The surface this nanobody covers on 50S ribosomal protein L15, from an Acidobacteriota bacterium, is made of short strands, the loops beside them and one face of a helix. It mixes exposed hydrophobic side chains with charged and polar ones. Every structure and binding effect described here, however plausible, is a prediction and not a measurement.

Target sequence: MPLHRRLPKRGFNNKFRIEYTEVNLDQLDKLSASEIGLKELVDSGLIHSEAERVKVLARGRLSTAKTIQAQAFSQSAVRKIEESGGKAIIVGKE

Starting nanobody: QVQLQESGGGLVQAGGSLRLSCAAAGRTSSINYMGWFRQAPGKEREFVGTMNLRDGDTYYADSVKGRFIISRDNAKNTVYLQMNSLKPEDTAVYYCAAFTFDDRTGMLAPYWGQGTQVTVSS

Co-folded model of the target and the binder:
Amino acid sequence: MPLHRRLPKRGFNNKFRIEYTEVNLDQLDKLSASEIGLKELVDSGLIHSEAERVKVLARGRLSTAKTIQAQAFSQSAVRKIEESGGKAIIVGKE
Amino acid sequence: QVQLQESGGGLVQAGGSLRLSCAAAGRTSSINYMGWFRQAPGKEREFVGTMNLRDGDTYYADSVKGRFIISRDNAKNTVYLQMNSLKPEDTAVYYCAAFTFDDRTGMLAPYWGQGTQVTVSS
């Protein structure tokens, strides 16, 4: 048994936590558009509104070059986007 | 680790121009993007434009596209915002931002300047 057990997971009921909608590259790869901004994310159902804060994470890969706008990116996501010939564009306030 | 200093703000009449500067100091080689944001009284800070420092590509908010131009002087670690055809709704505190990867989170994280006031009178 580990000396410390963390149950339940952290983050539940934390009103001061900034909430991002996470979008991974495998989800973006399913979209046919090469220019993906908040409008395209809403239209695809990946987010509910253009007011959401979006962070892009690196699960999966992109098979085509895409220009992707979001408020936050992981380092691995930026690398994979650029390796596919695409661009990451930071449009967030934070 | 990165310090940003804005300058060039002031009072200008509608239709006029201003050029803002943002000088970066510290670990400037770690900066991946630099950009400009603004905050009008009673509003949230909003995106104006960014530049990818690796290749010089820029991107702008629709509200400023065609009027504002981001440029840089790599020798001076300085990014500029040329603001043309200014309108009263451009009145805000303008903040420079520099984005670096945060080793702890693996995310791109901003450093902020203290801001420079731009006031556009009609």
């Amino acid at each position: 048994m580990p000396l410390h057990r963390r149950l339940p997971k952290r983050g539940f009921n934390n009103k001061f936590r900034i909430e991002y909608t996470e979008v991974n590259l495998d989800q973006l790869d399913k979209l046919s558009a090469s220019e993906i901004g908040l409008k395209e994310l809403v239209d695809s159902g990946l987010i509910h509104s253009e007011a959401e804060r979006v962070k892009v994470l690196a699960r999966g890969r992109l098979s085509t070059a895409k220009t992707i706008q979001a408020q936050a990116f992981s380092q691995s996501a930026v690398r994979k986007i650029e390796e596919s010939g695409g661009k990451a564009i930071i449009v967030g306030k934070e | 680790q990165v310090q940003l200093q804005e300058s060039g703000g002031g009072l200008v009449q509608a239709g006029g121009s201003l050029r803002l500067s943002c000088a970066a100091a510290g670990r400037t080689s770690s900066i991946n993007y630099m950009g400009w944001f603004r905050q009008a009284p009673g509003k949230e800070r909003e995106f104006v434009g960014t530049m990818n420092l690796r290749d010089g590509d820029t991107y702008y908010a629709d509200s400023v596209k065609g009027r504002f131009i981001i440029s840089r002087d790599n020798a001076k670690n300085t990014v500029y915002l040329q603001m043309n055809s200014l309108k009263p709704e451009d009145t805000a505190v303008y903040y420079c931002a520099a984005f670096t990867f945060d080793d702890r989170t693996g995310m791109l994280a901003p450093y902020w300047g203290q801001g420079t006031q731009v006031t556009v009178s009609s």

Numbering runs sequentially along each chain and follows no antibody scheme. All changes are in the nanobody, and each variant is built on and compared with the incumbent, the best design so far.

At the start, CDR3 lies against the target from Ala72 to Val78 and reaches its Lys55, Leu57 and Ile90. CDR2 meets the target's Gln69, Glu82, Lys87 and Ile89, and the framework touches its Val91 and Lys93.

The first variant changes phenylalanine 99 to tyrosine and glycine 106 to histidine, and predicted binding is stronger. Tyr99 in CDR3 keeps the ring against the target's Ile90, while its new hydroxyl hydrogen-bonds to the backbone of the target's Gly92. His106 makes the same main-chain hydrogen bond to the target's Gln75 as glycine did. The hydroxyl is the more visible explanation, though neither change is tested alone. Both carry forward.

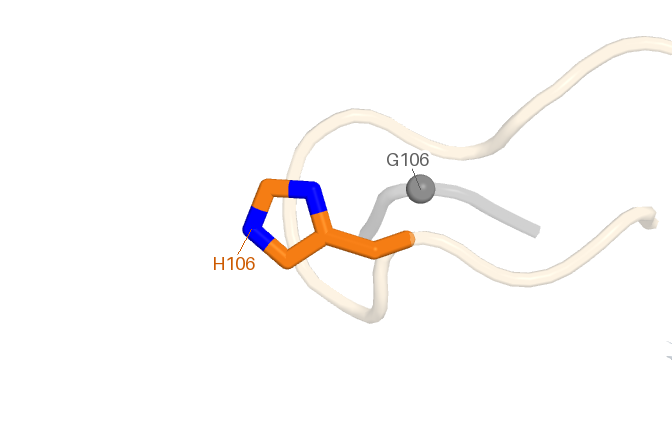
Glycine 106 to histidine, with no target residue near enough to draw; close-ups show old side chains in gray, new ones in orange and target residues in blue. In every panel, a dashed line is a polar contact in that particular model; the text follows the consensus of the predictions, so the two can differ.

Asparagine 32 to alanine, asparagine 52 to arginine and aspartate 55 to asparagine together make the design more likely to bind, by the model. In CDR2, Asn52 only grazes the target's Glu82, whereas the longer, positive Arg52 forms a salt bridge with it, a plausible source of the gain. Positions 32 and 55 have no lasting contact before or after. Elsewhere, Tyr33 settles against the target's Ala88 and Trp112 against its Glu94, while Asp57 loses some packing on its Lys87. This becomes the incumbent.

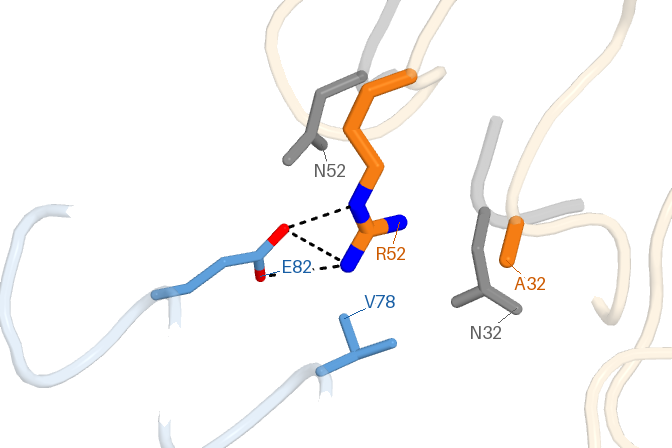
Asparagine 52 to arginine and asparagine 32 to alanine, with the target's Val78 and Glu82.

With threonine 50 to alanine and arginine 52 to methionine, predicted binding is much weaker, and the model cannot place the nanobody reliably. In the incumbent, Thr50 just brushes the target's Ile89 and Ile90. Alanine removes its hydroxyl, and methionine, though long, has no charge to offer the target's Glu82. Either loss could matter.

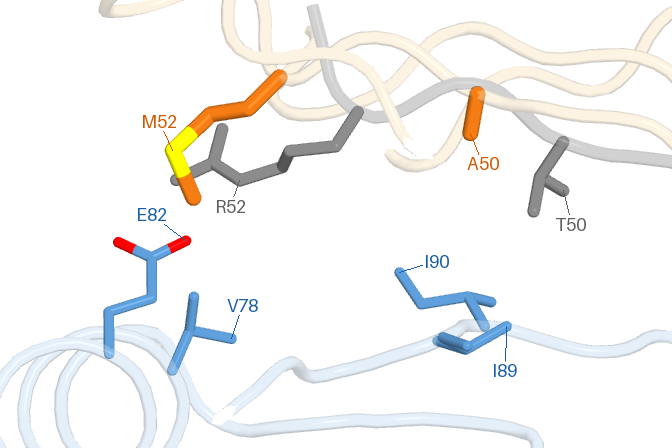
Arginine 52 to methionine and threonine 50 to alanine, with the target's Val78, Glu82, Ile89 and Ile90.

Changing threonine 100 to valine and histidine 106 to glycine leaves predicted binding about the same. Neither side chain at CDR3 position 100 holds a steady contact here, and glycine keeps the main-chain bond to the target's Gln75. That bond needs no side chain, which suggests the histidine ring adds little. The incumbent stays.

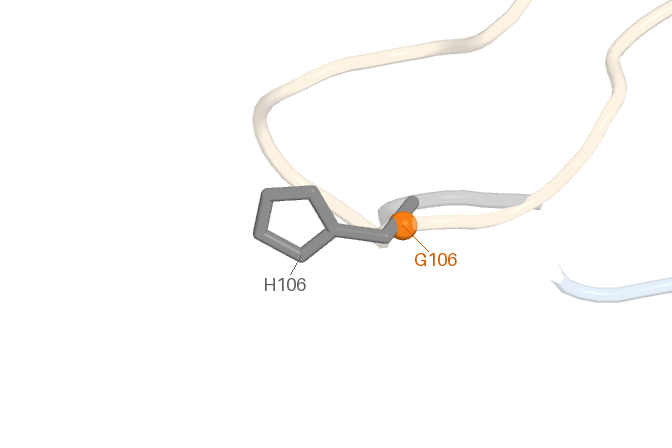
Histidine 106 to glycine, with no target residue close enough to show.

A variant with threonine 50 to tyrosine and phenylalanine 101 to leucine is far less likely to bind, by the model. No dependable pose emerges. Leucine trims the CDR3 side chain that rests on the target's Gln75 and Val78. Tyrosine puts a large ring where threonine already reaches the target's Ile89 and Ile90, so crowding is a possible cause.

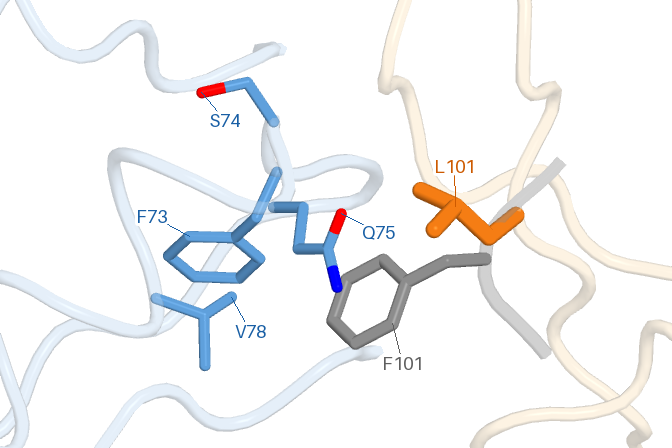
Phenylalanine 101 to leucine, with the target's Phe73, Ser74, Gln75 and Val78.

Alanine 32 to isoleucine, arginine 52 to asparagine and histidine 106 to glycine give much weaker predicted binding. Asn52 hydrogen-bonds to the target's Glu82 in place of the salt bridge, Gly106 keeps its backbone bond, and Ile32 stays clear of the target. The lost charge is a reasonable suspect, but earlier designs managed with Asn52, so an indirect effect of Ile32 on CDR1 is also possible.

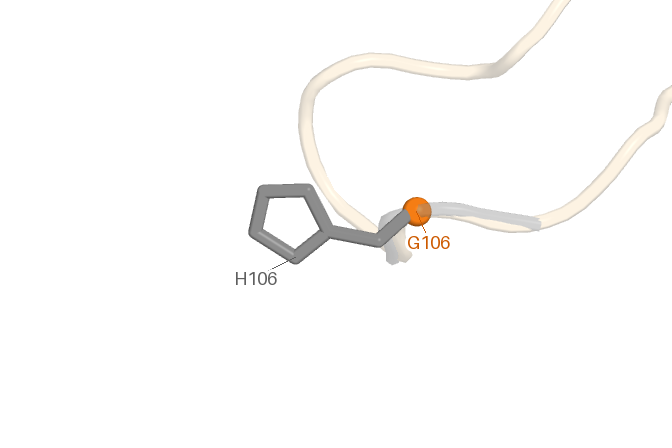
Histidine 106 to glycine, again with no target residue within drawing range.

When tyrosine 33 goes to aspartate and leucine 108 to methionine, the design is much less likely to bind, by the model, and its placement is uncertain. In the incumbent, Tyr33 of CDR1 hydrogen-bonds to the backbone of the target's Ala88 and lies against Ala88 and Ile90. Leu108 of CDR3 pairs its backbone with the target's Phe73 and rests on Phe73 and Ile90. Short, charged aspartate seems ill suited to this hydrophobic patch, and methionine may fill it differently.

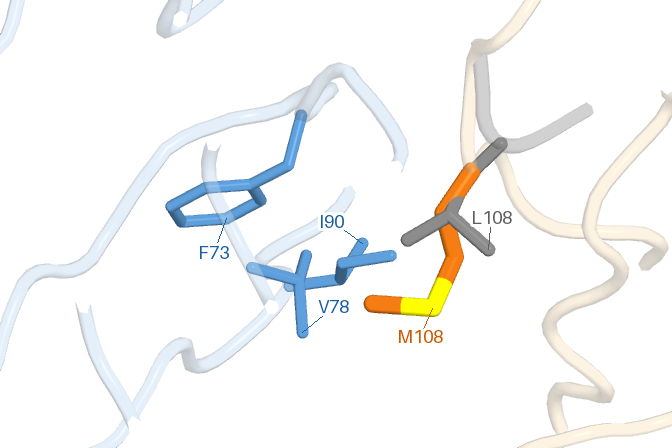
Leucine 108 to methionine, with the target's Phe73, Val78 and Ile90.

Next come tyrosine 33 to isoleucine and phenylalanine 101 to glutamine, and predicted binding is far weaker, with no trustworthy pose. Isoleucine is hydrophobic but lacks the reach and hydroxyl that tyrosine brings to the target's Ala88. Glutamine puts a polar amide where the ring lay on the target's Gln75 and Val78. Both are plausible costs.

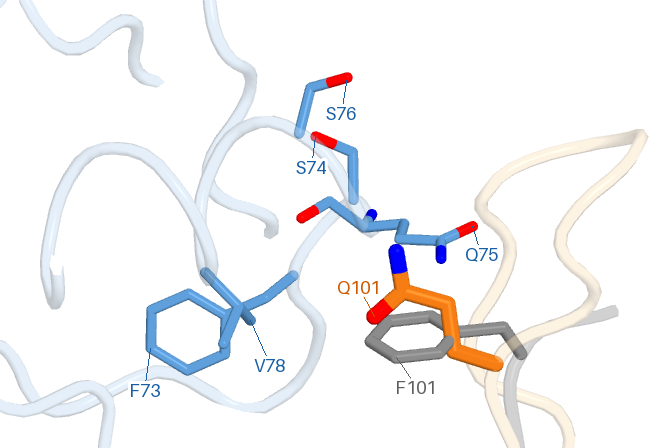
Phenylalanine 101 to glutamine, laid onto the earlier design's pose, with the target's Phe73 to Ser76 and Val78.

For arginine 52 to valine with leucine 108 to isoleucine, the model finds binding much less likely and settles on no clear arrangement. Valine cannot form the salt bridge to the target's Glu82. Isoleucine branches closer to the main chain than leucine, which could disturb the backbone pairing with the target's Phe73.

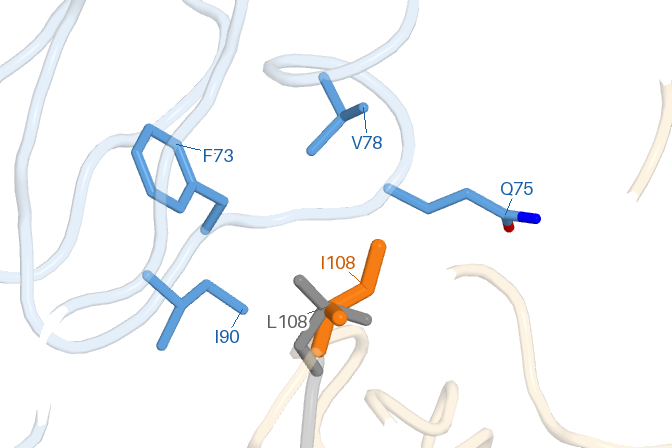
Leucine 108 to isoleucine, with the target's Phe73, Gln75, Val78 and Ile90.

Arginine 52 to isoleucine, aspartate 57 to glutamate and phenylalanine 101 to tyrosine leave predicted binding much weaker. Ile52 no longer engages the target's Glu82. Glu57 in CDR2 touches the target's Lys87 without the salt bridge that aspartate made, so the same charge on a longer arm does not reproduce the pairing. Tyr101 keeps the target's Gln75 but leaves Val78. The broken charge pairs look the likeliest cause.

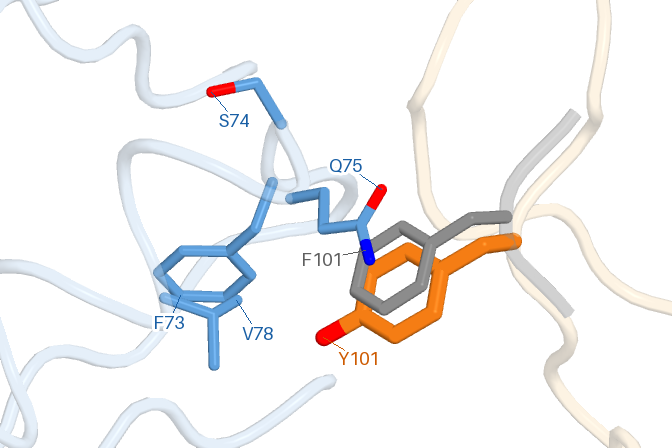
Phenylalanine 101 to tyrosine, with the target's Phe73, Ser74, Gln75 and Val78.

Taking tyrosine 99 to arginine and leucine 108 to arginine makes the nanobody far less likely to bind, by the model. It has no convincing position on the target. Both original residues lean on the target's Ile90, and positive charges against that hydrophobic side chain would probably be costly to bury.

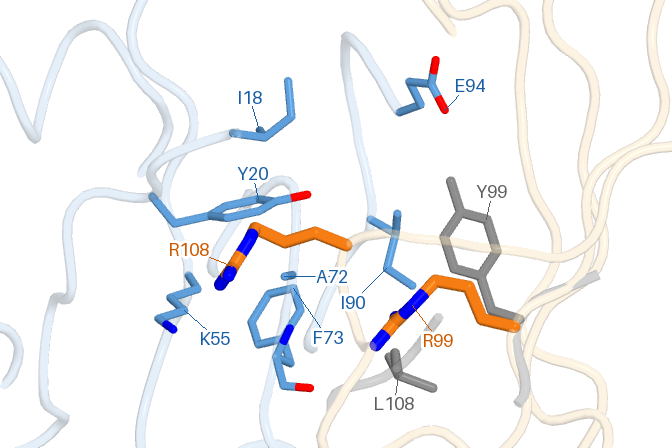
Leucine 108 to arginine and tyrosine 99 to arginine, laid onto the earlier design's pose, with target residues including Lys55, Phe73, Ile90 and Glu94.

Predicted binding after threonine 50 to serine and tyrosine 59 to lysine is much weaker, and the pose is unresolved. Tyr59 in CDR2 hydrogen-bonds to the target's Gln69 and spreads its ring over Gln69, Ile89 and Val91. Lysine can donate a hydrogen bond but has no flat face, probably a greater loss than the methyl group that serine gives up.

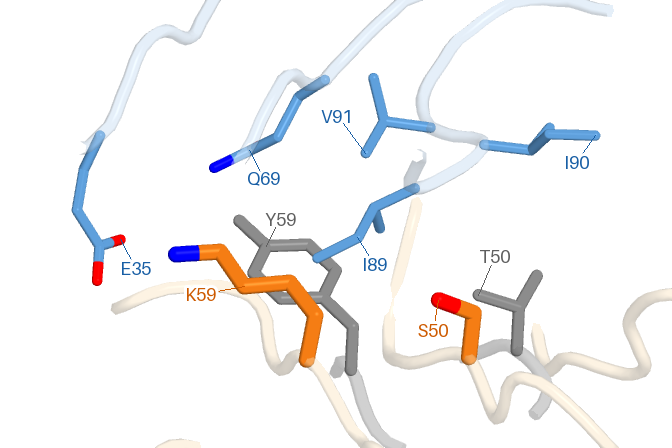
Tyrosine 59 to lysine and threonine 50 to serine, with target residues including Gln69, Ile89, Ile90 and Val91.

The combination of arginine 52 to proline, tyrosine 59 to arginine and methionine 107 to asparagine is much less likely to bind, by the model, which yields no reliable complex. In the incumbent, Met107 of CDR3 nestles among the target's Lys55, Leu57, Ala72, Phe73 and Ser74, a site that short, polar asparagine would probably fill poorly. The charge at 52 and the ring at 59 disappear too, so no single cause stands out.

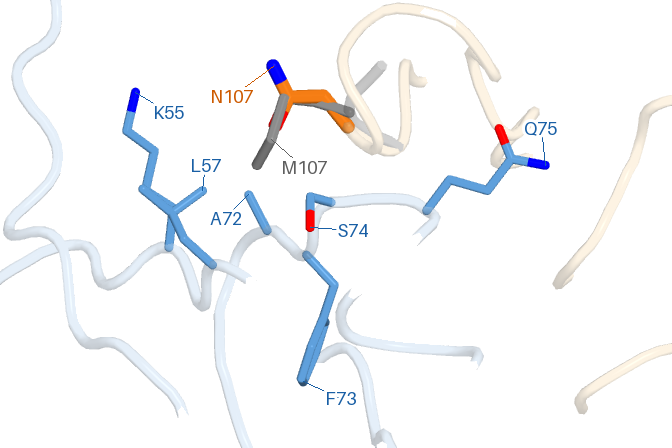
Methionine 107 to asparagine, laid onto the earlier design's pose, with the target's Lys55, Leu57 and Ala72 to Gln75.

With arginine 52 to serine, histidine 106 to glycine and methionine 107 to tyrosine, predicted binding is far weaker and the placement doubtful. Glycine 106 has been tolerated before, which points to the other changes. Serine gives up the salt bridge to the target's Glu82, and a rigid ring may not fit where flexible methionine lies beside the target's Leu57.

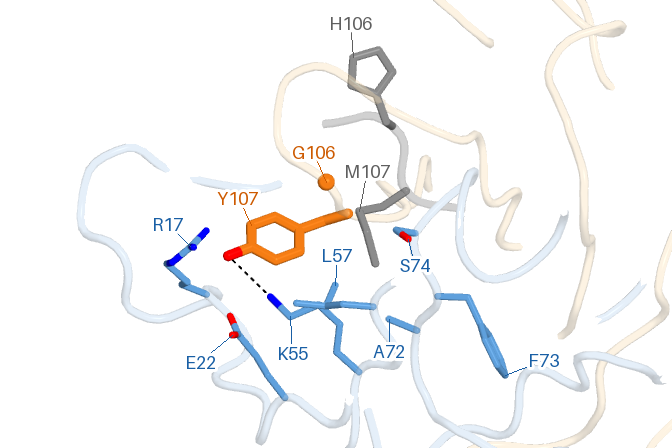
Methionine 107 to tyrosine and histidine 106 to glycine, with target residues including Lys55, Leu57, Ala72 and Phe73.

Arginine 54 to serine and phenylalanine 101 to leucine give stronger predicted binding. Ser54 in CDR2 drops a salt bridge to the target's Glu82, which Arg52 still engages. Leu101 stays on the target's Gln75 but leaves Val78. These lost contacts do not explain the gain, although neighbouring arginines may have been competing for one glutamate. Since leucine is tolerated here, Tyr50 becomes the likelier cause of the earlier setback with Leu101. This variant is the new incumbent.

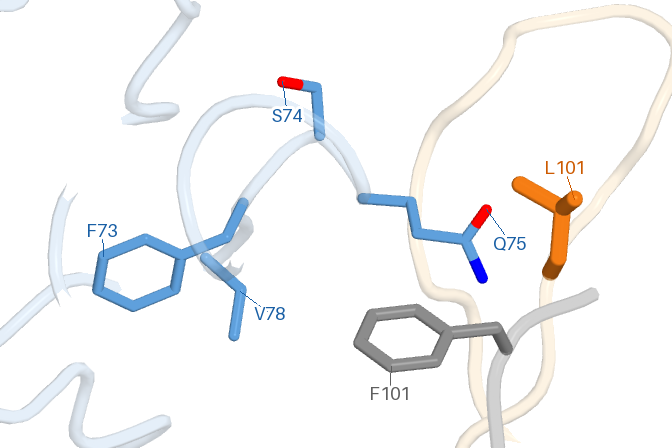
Phenylalanine 101 to leucine, with the target's Phe73, Ser74, Gln75 and Val78.

Tyrosine 33 to arginine with arginine 52 to tyrosine is far less likely to bind, by the model, and gives no credible pose. The swap keeps the overall composition but moves the charge away from the target's Glu82 and toward its hydrophobic Ala88 and Ile90. Each chemistry apparently has to face its own partner.

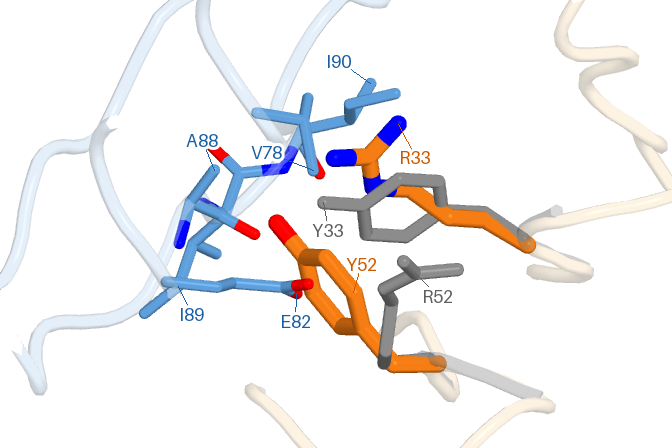
Tyrosine 33 to arginine and arginine 52 to tyrosine, laid onto the earlier design's pose, with the target's Val78, Glu82, Ala88, Ile89 and Ile90.

The best design overall carries Ala32, Arg52, Ser54, Asn55, Tyr99, Leu101 and His106. Its predicted binding is much stronger than the starting nanobody's, and its interface is modelled with confidence.

Final sequence: QVQLQESGGGLVQAGGSLRLSCAAAGRTSSIAYMGWFRQAPGKEREFVGTMRLSNGDTYYADSVKGRFIISRDNAKNTVYLQMNSLKPEDTAVYYCAAYTLDDRTHMLAPYWGQGTQVTVSS

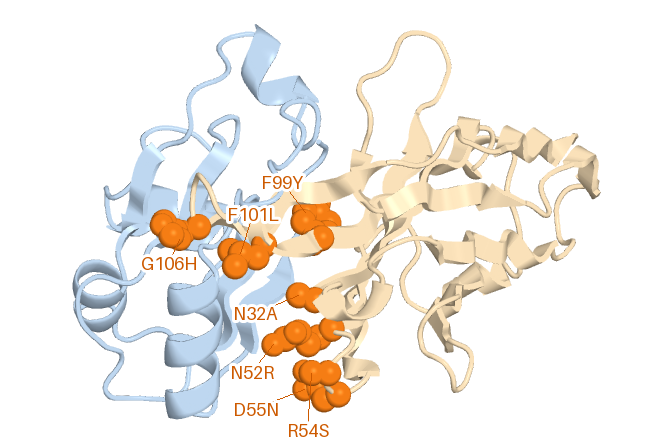
The final complex, with the target in pale blue, the nanobody in pale orange and side chains that differ from the start as orange spheres.

In this complex, Thr50 hydrogen-bonds to the backbone of the target's Ile90, and Thr100, Ala109 and Tyr111 engage its Arg10. Phe37 and Phe47 meet the target's Gly92 and Val91, while Pro110 and Trp112 rest on its Glu94. Tyr99 still lies on the target's Ile90, but its early bond to Gly92 is no longer seen.

The predictions favor a binder that covers the target's Ala88 to Val91 with aromatic rings, particularly tyrosines at 33, 59 and 99, with a small threonine at 50. They favor arginine at 52 for the target's Glu82 and aspartate at 57 for its Lys87, while a second arginine at 54 appears unnecessary. In CDR3, they favor leucine at 101 against the target's Gln75, flexible methionine at 107 beside its Leu57, and leucine at 108. Positions 106 and 108 pair with the target's Gln75 and Phe73 through the backbone, and 106 accepts glycine or histidine.

Because the changes come in groups, the warnings for individual positions are inferences. The predictions argue against removing the charge at 52, adding bulk at 50, reshaping 107 or 108, and replacing the rings and hydrophobic side chains around the target's Ile89 and Ile90 with charged ones.